Side-chain changes in a minibinder directed against a CI-like repressor

The surface of the CI-like repressor covered by the binder fell into two regions. Toward the target's N-terminal end, helices and loops presented lysines, exposed backbone and a patch of aliphatic side chains. Toward its C-terminal end, a long loop led into a helix with a largely nonpolar face. The binder, a minibinder of 94 residues, laid two helices and their connecting loop across both regions.

Target sequence: MVDKEKHVLIGQRIKKLRELKNIEQSELAEMLGYKSQSTISKWESGVNLPTGKKLIALAKIFNTSTNDILGIEKPVKEEYTTSDLRKMAENAKTFDGKPLNEKDIEAIQNIIEIYLKGRL

Starting binder sequence: SKREERRLKRKLRRLVRKLIRTARKYLTVVRQYQAALEMRKIIIEDGNDEEQLRAVEKELRELAAETREYADEIRALIAQIKETLAQIEAVQNQ

In silico complex, binder last:
């Protein structure tokens, strides 16, 4: 039975990345603010998945992308651009809130551009 | 006066730096939200564990609320920056 197949693959990838950095499970747990290695052990065995916040933190610790941890083949671009903000505006209904719109993003870009060029 | 202009420019620089920091926090939360959406997709496809699904949906709600808070703060900062710029222009035109 292939129940939780993706959980197991992601867990194996987390374990491989941790071992490549020569980091013990308890040490990784401490870096992430956990008191014991039990959470890490459950991720690596495929019992649980990390939260979105912990996935971002793992990517930072392992110096890789979240897609690499998840096994998703996508171009590796780690910087967030204004396109990320626009994508959120387009998917506002999935947020159940009022994220930044295109007018807000344009205003931020204009202000930052003026500031960085020393025109303030 | 030149003293007033210098004060307003200091205020403007503080507001812009805070805007940049807040915008970066907003984008971080967006990344966390997108990662949580991917986790939700995997949980559903990979056995549909109800406990895990409840946990990720709780995370999504919390991240959405956090996103709204940062968006509100960013809009307030934009308004303050625009007001400060208008005040500087008024002082410079006297």
């Amino acid at each position: 039975m292939v129940d939780k197949e993706k959980h197991v693959l992601i867990g194996q990838r987390i374990k491989k990345l941790r071992e490549l950095k020569n980091i013990e499970q308890s040490e990784l747990a401490e870096m992430l603010g956990y008191k014991s290695q039990s959470t890490i052990s459950k991720w690596e065995s495929g019992v649980n998945l990390p939260t979105g916040k912990k996935l971002i933190a793992l990517a930072k610790i392992f110096n890789t992308s979240t897609n690499d941890i998840l096994g998703i083949e996508k171009p590796v671009k780690e910087e967030y651009t204004t396109s990320d903000l626009r994508k959120m505006a387009e998917n506002a209904k999935t947020f159940d809130g009022k994220p930044l719109n295109e007018k807000d993003i344009e205003a931020i870009q204009n202000i930052i551009e003026i500031y960085l060029k020393g025109r303030l | 006066s030149k003293r007033e202009e210098r004060r307003l420019k200091r205020k403007l620089r503080r507001l812009v730096r805070k805007l940049i920091r807040t915008a970066r926090k907003y984008l971080t939360v967006v990344r966390q939200y997108q990662a949580a959406l991917e986790m939700r997709k995997i949980i559903i496809e990979d056995g549909n564990d109800e406990e895990q699904l409840r946990a990720v949906e709780k995370e999504l709600r919390e991240l959405a609320a956090e996103t709204r808070e940062y968006a509100d703060e960013i809009r307030a900062l934009i308004a303050q920056i625009k007001e400060t710029l208008a005040q500087i222009e008024a002082v410079q035109n006297q």

In each round a script made one change to the parent, meaning the best design so far, and the variant was compared with that parent. All structures and all gains or losses in binding described here came from computation, and none was measured.

The first round made the change I20M in the binder's first helix, where the isoleucine had rested against I112 and Y115 of the target's C-terminal helix. The calculation favored the methionine, and the variant became the parent. M20 held no consistent contact with the target in this model, so the contacts did not explain the gain.

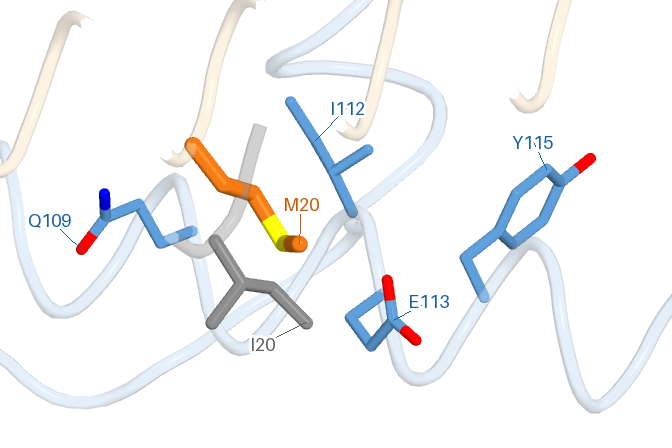
The I20M change, with the old side chain in gray, the new one in orange, and target residues Q109, I112, E113 and Y115 in blue. Each close-up shows one of several predicted models, with close polar atoms joined by dashes; the text follows the consensus of the predictions, so the two can differ.

Farther along the first helix, M39L replaced a methionine that had touched target residues L49 and L70. The result was a predicted gain, and the change was carried forward. The leucine kept L49 and reached T51 and L55 in place of L70. Its neighbors adjusted, with binder I43 taking over from I42 against target L49, and binder E38 moving from target L70 to I72. A compact, branched nonpolar side chain probably fitted this patch better than the longer and more flexible methionine.

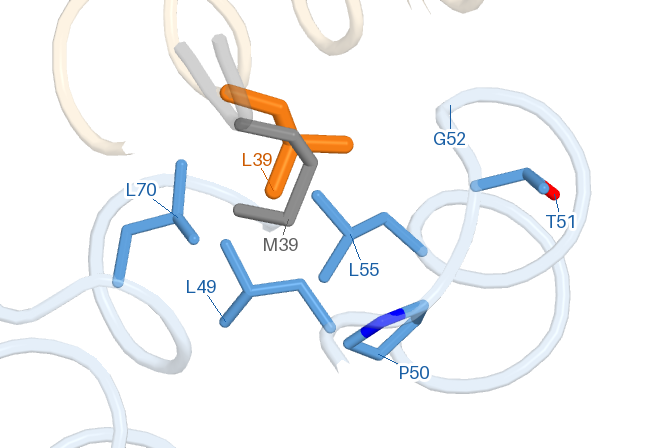
The M39L change with target residues L49, T51, L55 and L70.

Round three tested L39N at the same site, where the leucine lay among target L49, T51 and L55. This variant was strongly disfavored, and L39 was retained. No reliable placement of the binder emerged, so no contacts could be assigned to the asparagine. Asparagine resembles leucine in size and branching but ends in a polar amide, which suggested that the site needed nonpolar character as well as a suitable shape.

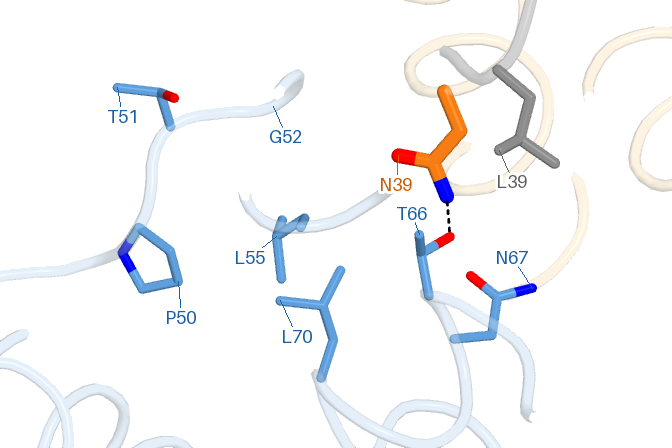
The L39N change with target residues P50, T51, L55 and L70.

The change Q32D, also in the first helix, altered a glutamine that had lain against target G52, K53 and I56. A large predicted loss followed, and the parent stood. The complex could not be modelled with confidence, which left the cause uncertain. Aspartate is shorter than glutamine and carries a charge that is costly to shield from water, and any attraction to K53 was apparently too little to compensate.

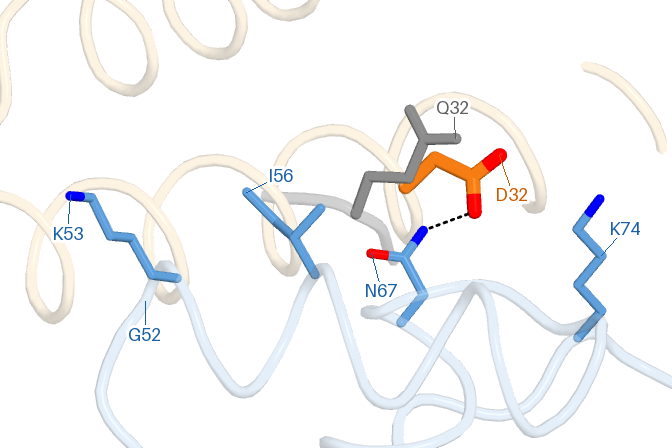
The Q32D change with target residues G52, K53 and I56.

Near the beginning of the first helix, L12A trimmed a leucine that had touched L120, the target's C-terminal residue. The calculation favored the smaller side chain, and it joined M20 and L39 in the parent. The alanine still met L120, while far along the helix binder Q34 gained a hydrogen bond to the backbone of target N91. The bulk of leucine thus seemed unnecessary, and alanine's strong preference for a helical backbone may have helped.

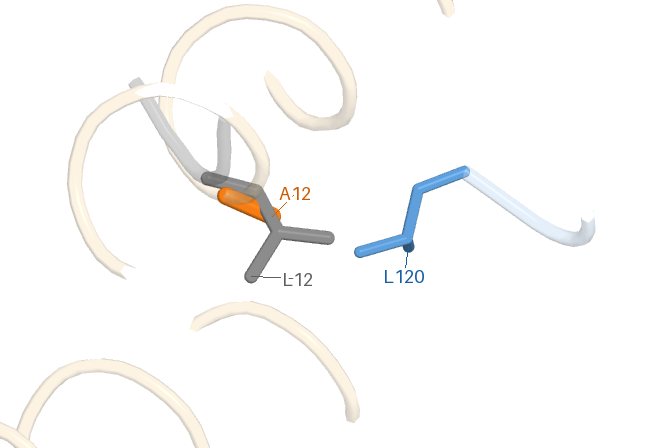
The L12A change with target residue L120.

Round six moved to the binder's second helix with E59M. The glutamate had leaned on target T51 and formed hydrogen bonds to the backbone of G52 and K53. Methionine brought a large predicted loss and was discarded. It found no lasting contact with the target, and the binder shifted, so that its Q32 left target K53 and I56 and its E38 left I72. New contacts from binder R24 and Q34 did not offset this. The carboxylate had probably helped to locate the binder by accepting hydrogen bonds from backbone amides, a role for which methionine is poorly suited.

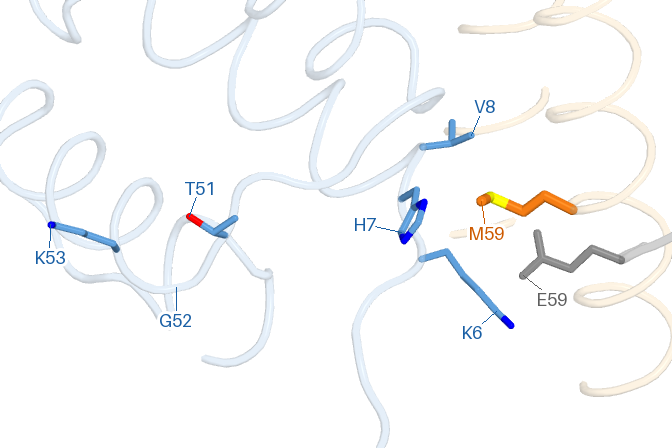
The E59M change with target residues T51, G52 and K53.

Next came M20W in the first helix. In the model of the current parent, the methionine lay against target I112 and Y115. Tryptophan was disfavored by the calculation, and M20 stayed. The indole kept both partners and extended to L116, so touching more of the target did not itself improve predicted binding. Since methionine had also ranked above isoleucine, this position may have suited a flexible, unbranched chain better than a branched or bulky one.

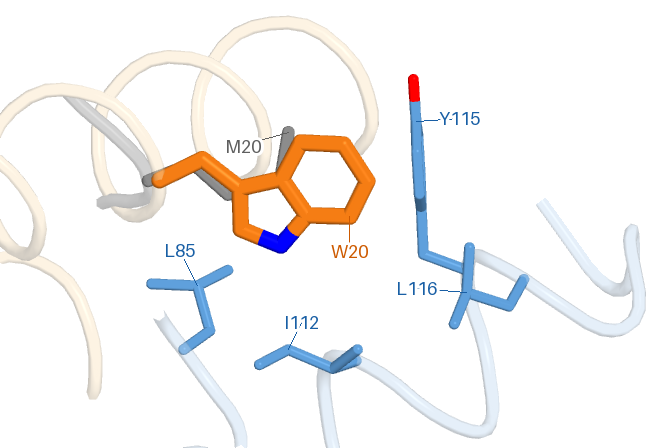
The M20W change with target residues I112, Y115 and L116.

In round eight, R13Y replaced a first-helix arginine that had contacted target Y115 and L120 and formed a hydrogen bond to the L120 backbone. Predicted binding was essentially unchanged, and the arginine was kept. Tyrosine touched the same residues without the hydrogen bond. Elsewhere, contacts were both gained and lost, including a new hydrogen bond from binder Y26 to the backbone of target L100. Either the bond to the end of the target chain contributed little, or these adjustments balanced its loss.

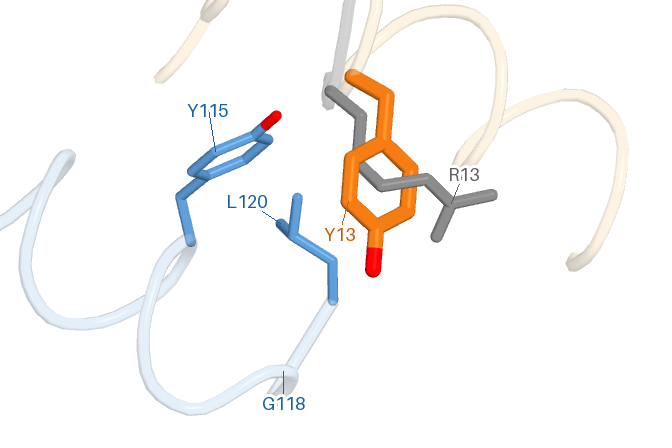
The R13Y change with target residues Y115, G118 and L120.

The change E59D shortened the second-helix glutamate that touched target T51 and bonded to the backbone of G52 and K53, while preserving its charge. The calculation strongly disfavored it, leaving E59 in place. Aspartate still reached T51 and G52 but lacked the hydrogen bond to K53, and binder D46 also lost its bond to the backbone of target E5. Taken with the methionine variant, this suggested that the site required both a carboxylate and the full reach of glutamate.

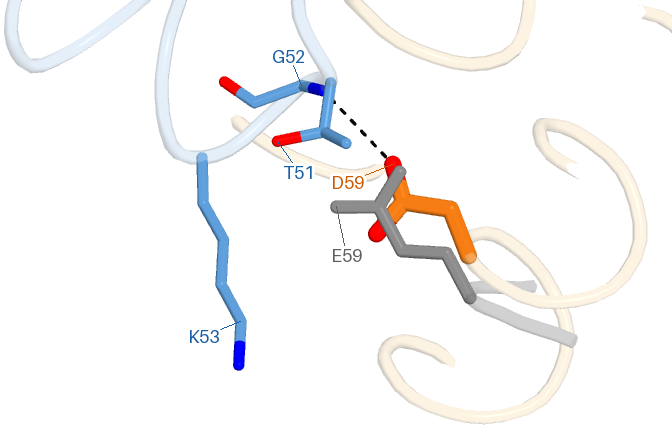
The E59D change with target residues T51, G52 and K53.

Round ten introduced T67I in the second helix, where the threonine had only grazed target P99. The outcome was neutral, and the change was not adopted. Isoleucine settled against F95 in the target's long loop, a chemically reasonable pairing of nonpolar groups that seemed to add little to the interface as a whole.

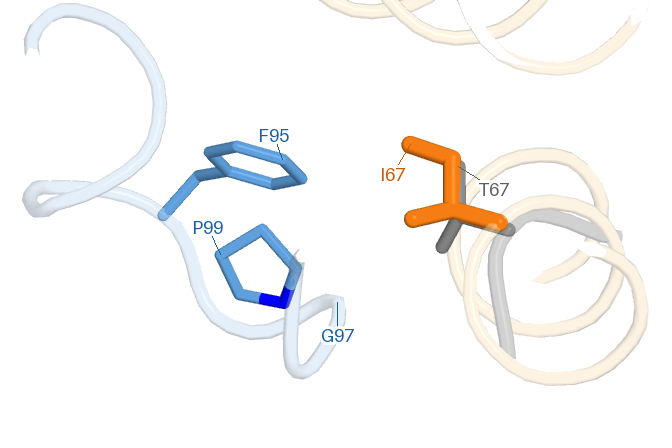
The T67I change with target residues F95, G97 and P99.

With R31W, a large aromatic group replaced a first-helix arginine that had rested on target I56. The predicted loss was large, and the parent was retained. The tryptophan lay against target N67 and the stretch from I72 to P75, with hydrogen bonds to the backbone of I72 and E73. The binder as a whole had moved, separating its Q32 from target K53 and I56 and its L39 from L49. Accommodating the ring apparently cost contacts that were worth more than the new ones.

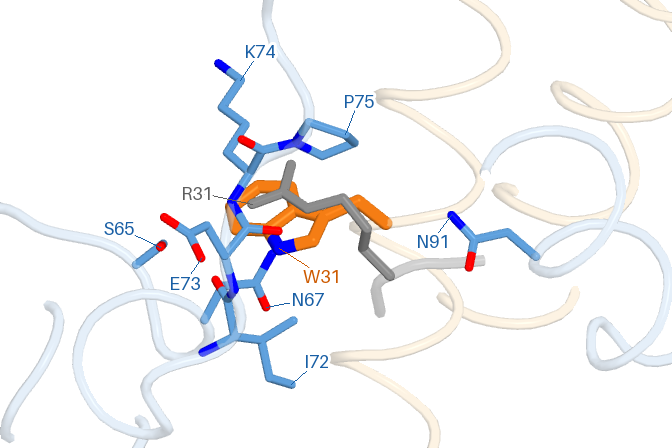
The R31W change with target residues N67, I72, E73, K74 and P75.

Round twelve returned to the second-helix threonine that brushed target P99, this time with T67F. The calculation showed no clear preference, so T67 remained. Like isoleucine, the phenylalanine met target F95, as did binder V30, while binder A71 lost touch with P99. Similar outcomes for a small polar, an aliphatic and an aromatic side chain pointed to a tolerant position.

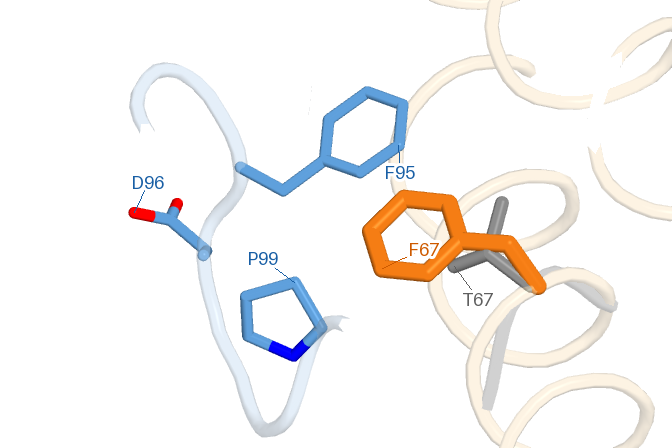
The T67F change with target residues F95, D96 and P99.

The change L27F enlarged a first-helix leucine that had made only glancing contact with target M88. It produced a predicted gain and was carried into the parent. The phenylalanine was itself only marginally in contact, now with target I105. Binder Y26 gained a hydrogen bond to the backbone of target L100, while binder Q34 and A71 lost their links to N91 and P99. Because the same shifts had accompanied the neutral R13Y change, the contacts offered no clear explanation.

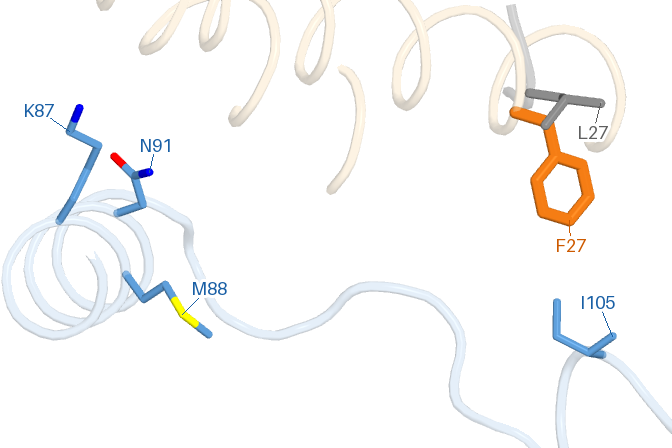
The L27F change with target residues K87, M88, N91 and I105.

In the loop between the binder's helices, D46E lengthened an aspartate that had touched target K4, K6 and H7. It had also formed hydrogen bonds to the backbone of E5, K6 and H7 and to the H7 side chain. Neither a gain nor a loss was predicted, and D46 was kept. Glutamate reproduced those hydrogen bonds, although binder I42 lost contact with target I10 and L70. Backbone amides at the start of a helix are natural partners for a carboxylate, and the binder's loop may have had enough freedom to present either length.

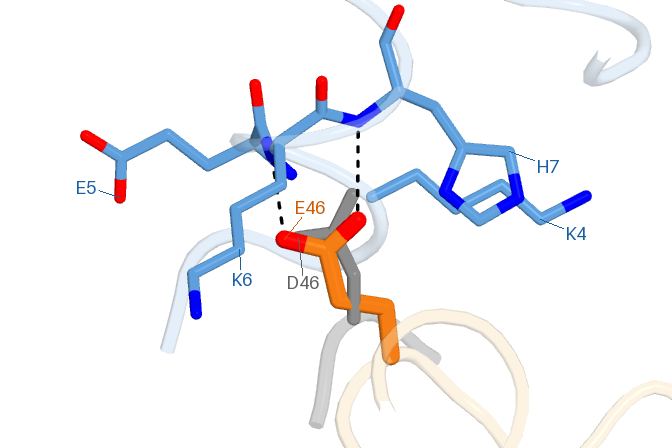
The D46E change with target residues K4, E5, K6 and H7.

Round fifteen made the change R68N in the second helix, where the arginine had formed a salt bridge with target D96. The variant came out about level with the parent and was set aside. Asparagine instead touched target G97 and formed a hydrogen bond to the backbone of K98. One polar interaction with this loop may have substituted for another, or neither may have mattered much.

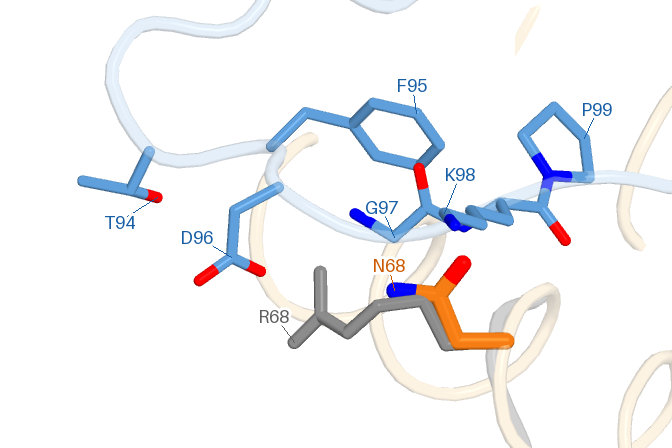
The R68N change with target residues D96, G97 and K98.

The change Q32H placed an imidazole ring where the first-helix glutamine had lain across target G52, K53 and I56. Histidine was disfavored, though less severely than aspartate had been, and Q32 stayed. It retained K53 and I56 but not G52, and binder L63 lost its contact with K53. Both substitutions were consistent with a site that preferred the length and flexibility of neutral glutamine.

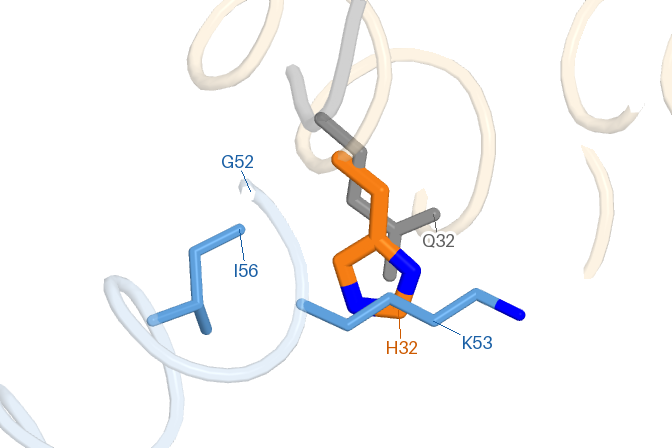
The Q32H change with target residues G52, K53 and I56.

In round seventeen, R17K exchanged one basic residue for another at a first-helix position that contacted target Y115. The prediction was little altered, and the parent was kept. Lysine lay against Y115 as arginine had, with minor rearrangements elsewhere, so either long, positively charged side chain seemed adequate beside the aromatic ring.

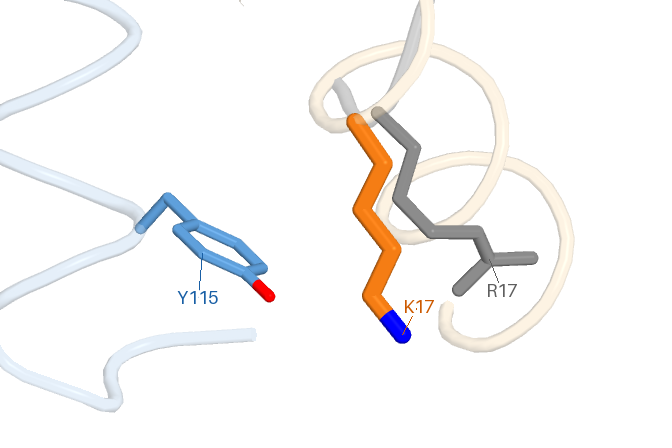
The R17K change with target residue Y115.

The best design overall was the parent established in round thirteen, L12A+I20M+L27F+M39L, which showed a large predicted gain over the starting design and a confidently modelled interface.

Final binder sequence: SKREERRLKRKARRLVRKLMRTARKYFTVVRQYQAALELRKIIIEDGNDEEQLRAVEKELRELAAETREYADEIRALIAQIKETLAQIEAVQNQ

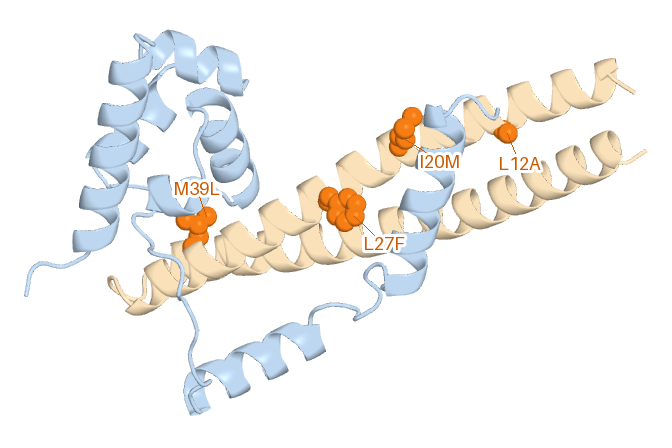
The whole final complex, with the target in pale blue, the binder in pale orange, and the side chains that differ from the start as orange spheres.

Taken together, the predictions favored a binder closely matched to the target's surface from L49 to I56. There they preferred a compact nonpolar leucine at binder position 39, a neutral, flexible glutamine at 32, arginine over tryptophan at 31, and a glutamate at 59 long enough to bond to the backbone of both G52 and K53. Either acidic residue served at binder position 46, facing the target's backbone from E5 to H7. Toward the target's C-terminal region, they favored a small alanine at binder position 12, a flexible methionine at 20 and, for unclear reasons, phenylalanine at 27. Binder V16, L19, I74, I78 and I81 covered the nonpolar face around target I108 and I111 but were not varied, while binder positions 13, 17, 67 and 68 tolerated the changes tried. The predictions argued against a polar amide at 39, a shorter or nonpolar side chain at 59, aspartate or histidine at 32, and tryptophan at 20 or 31, even where the larger ring reached more of the target.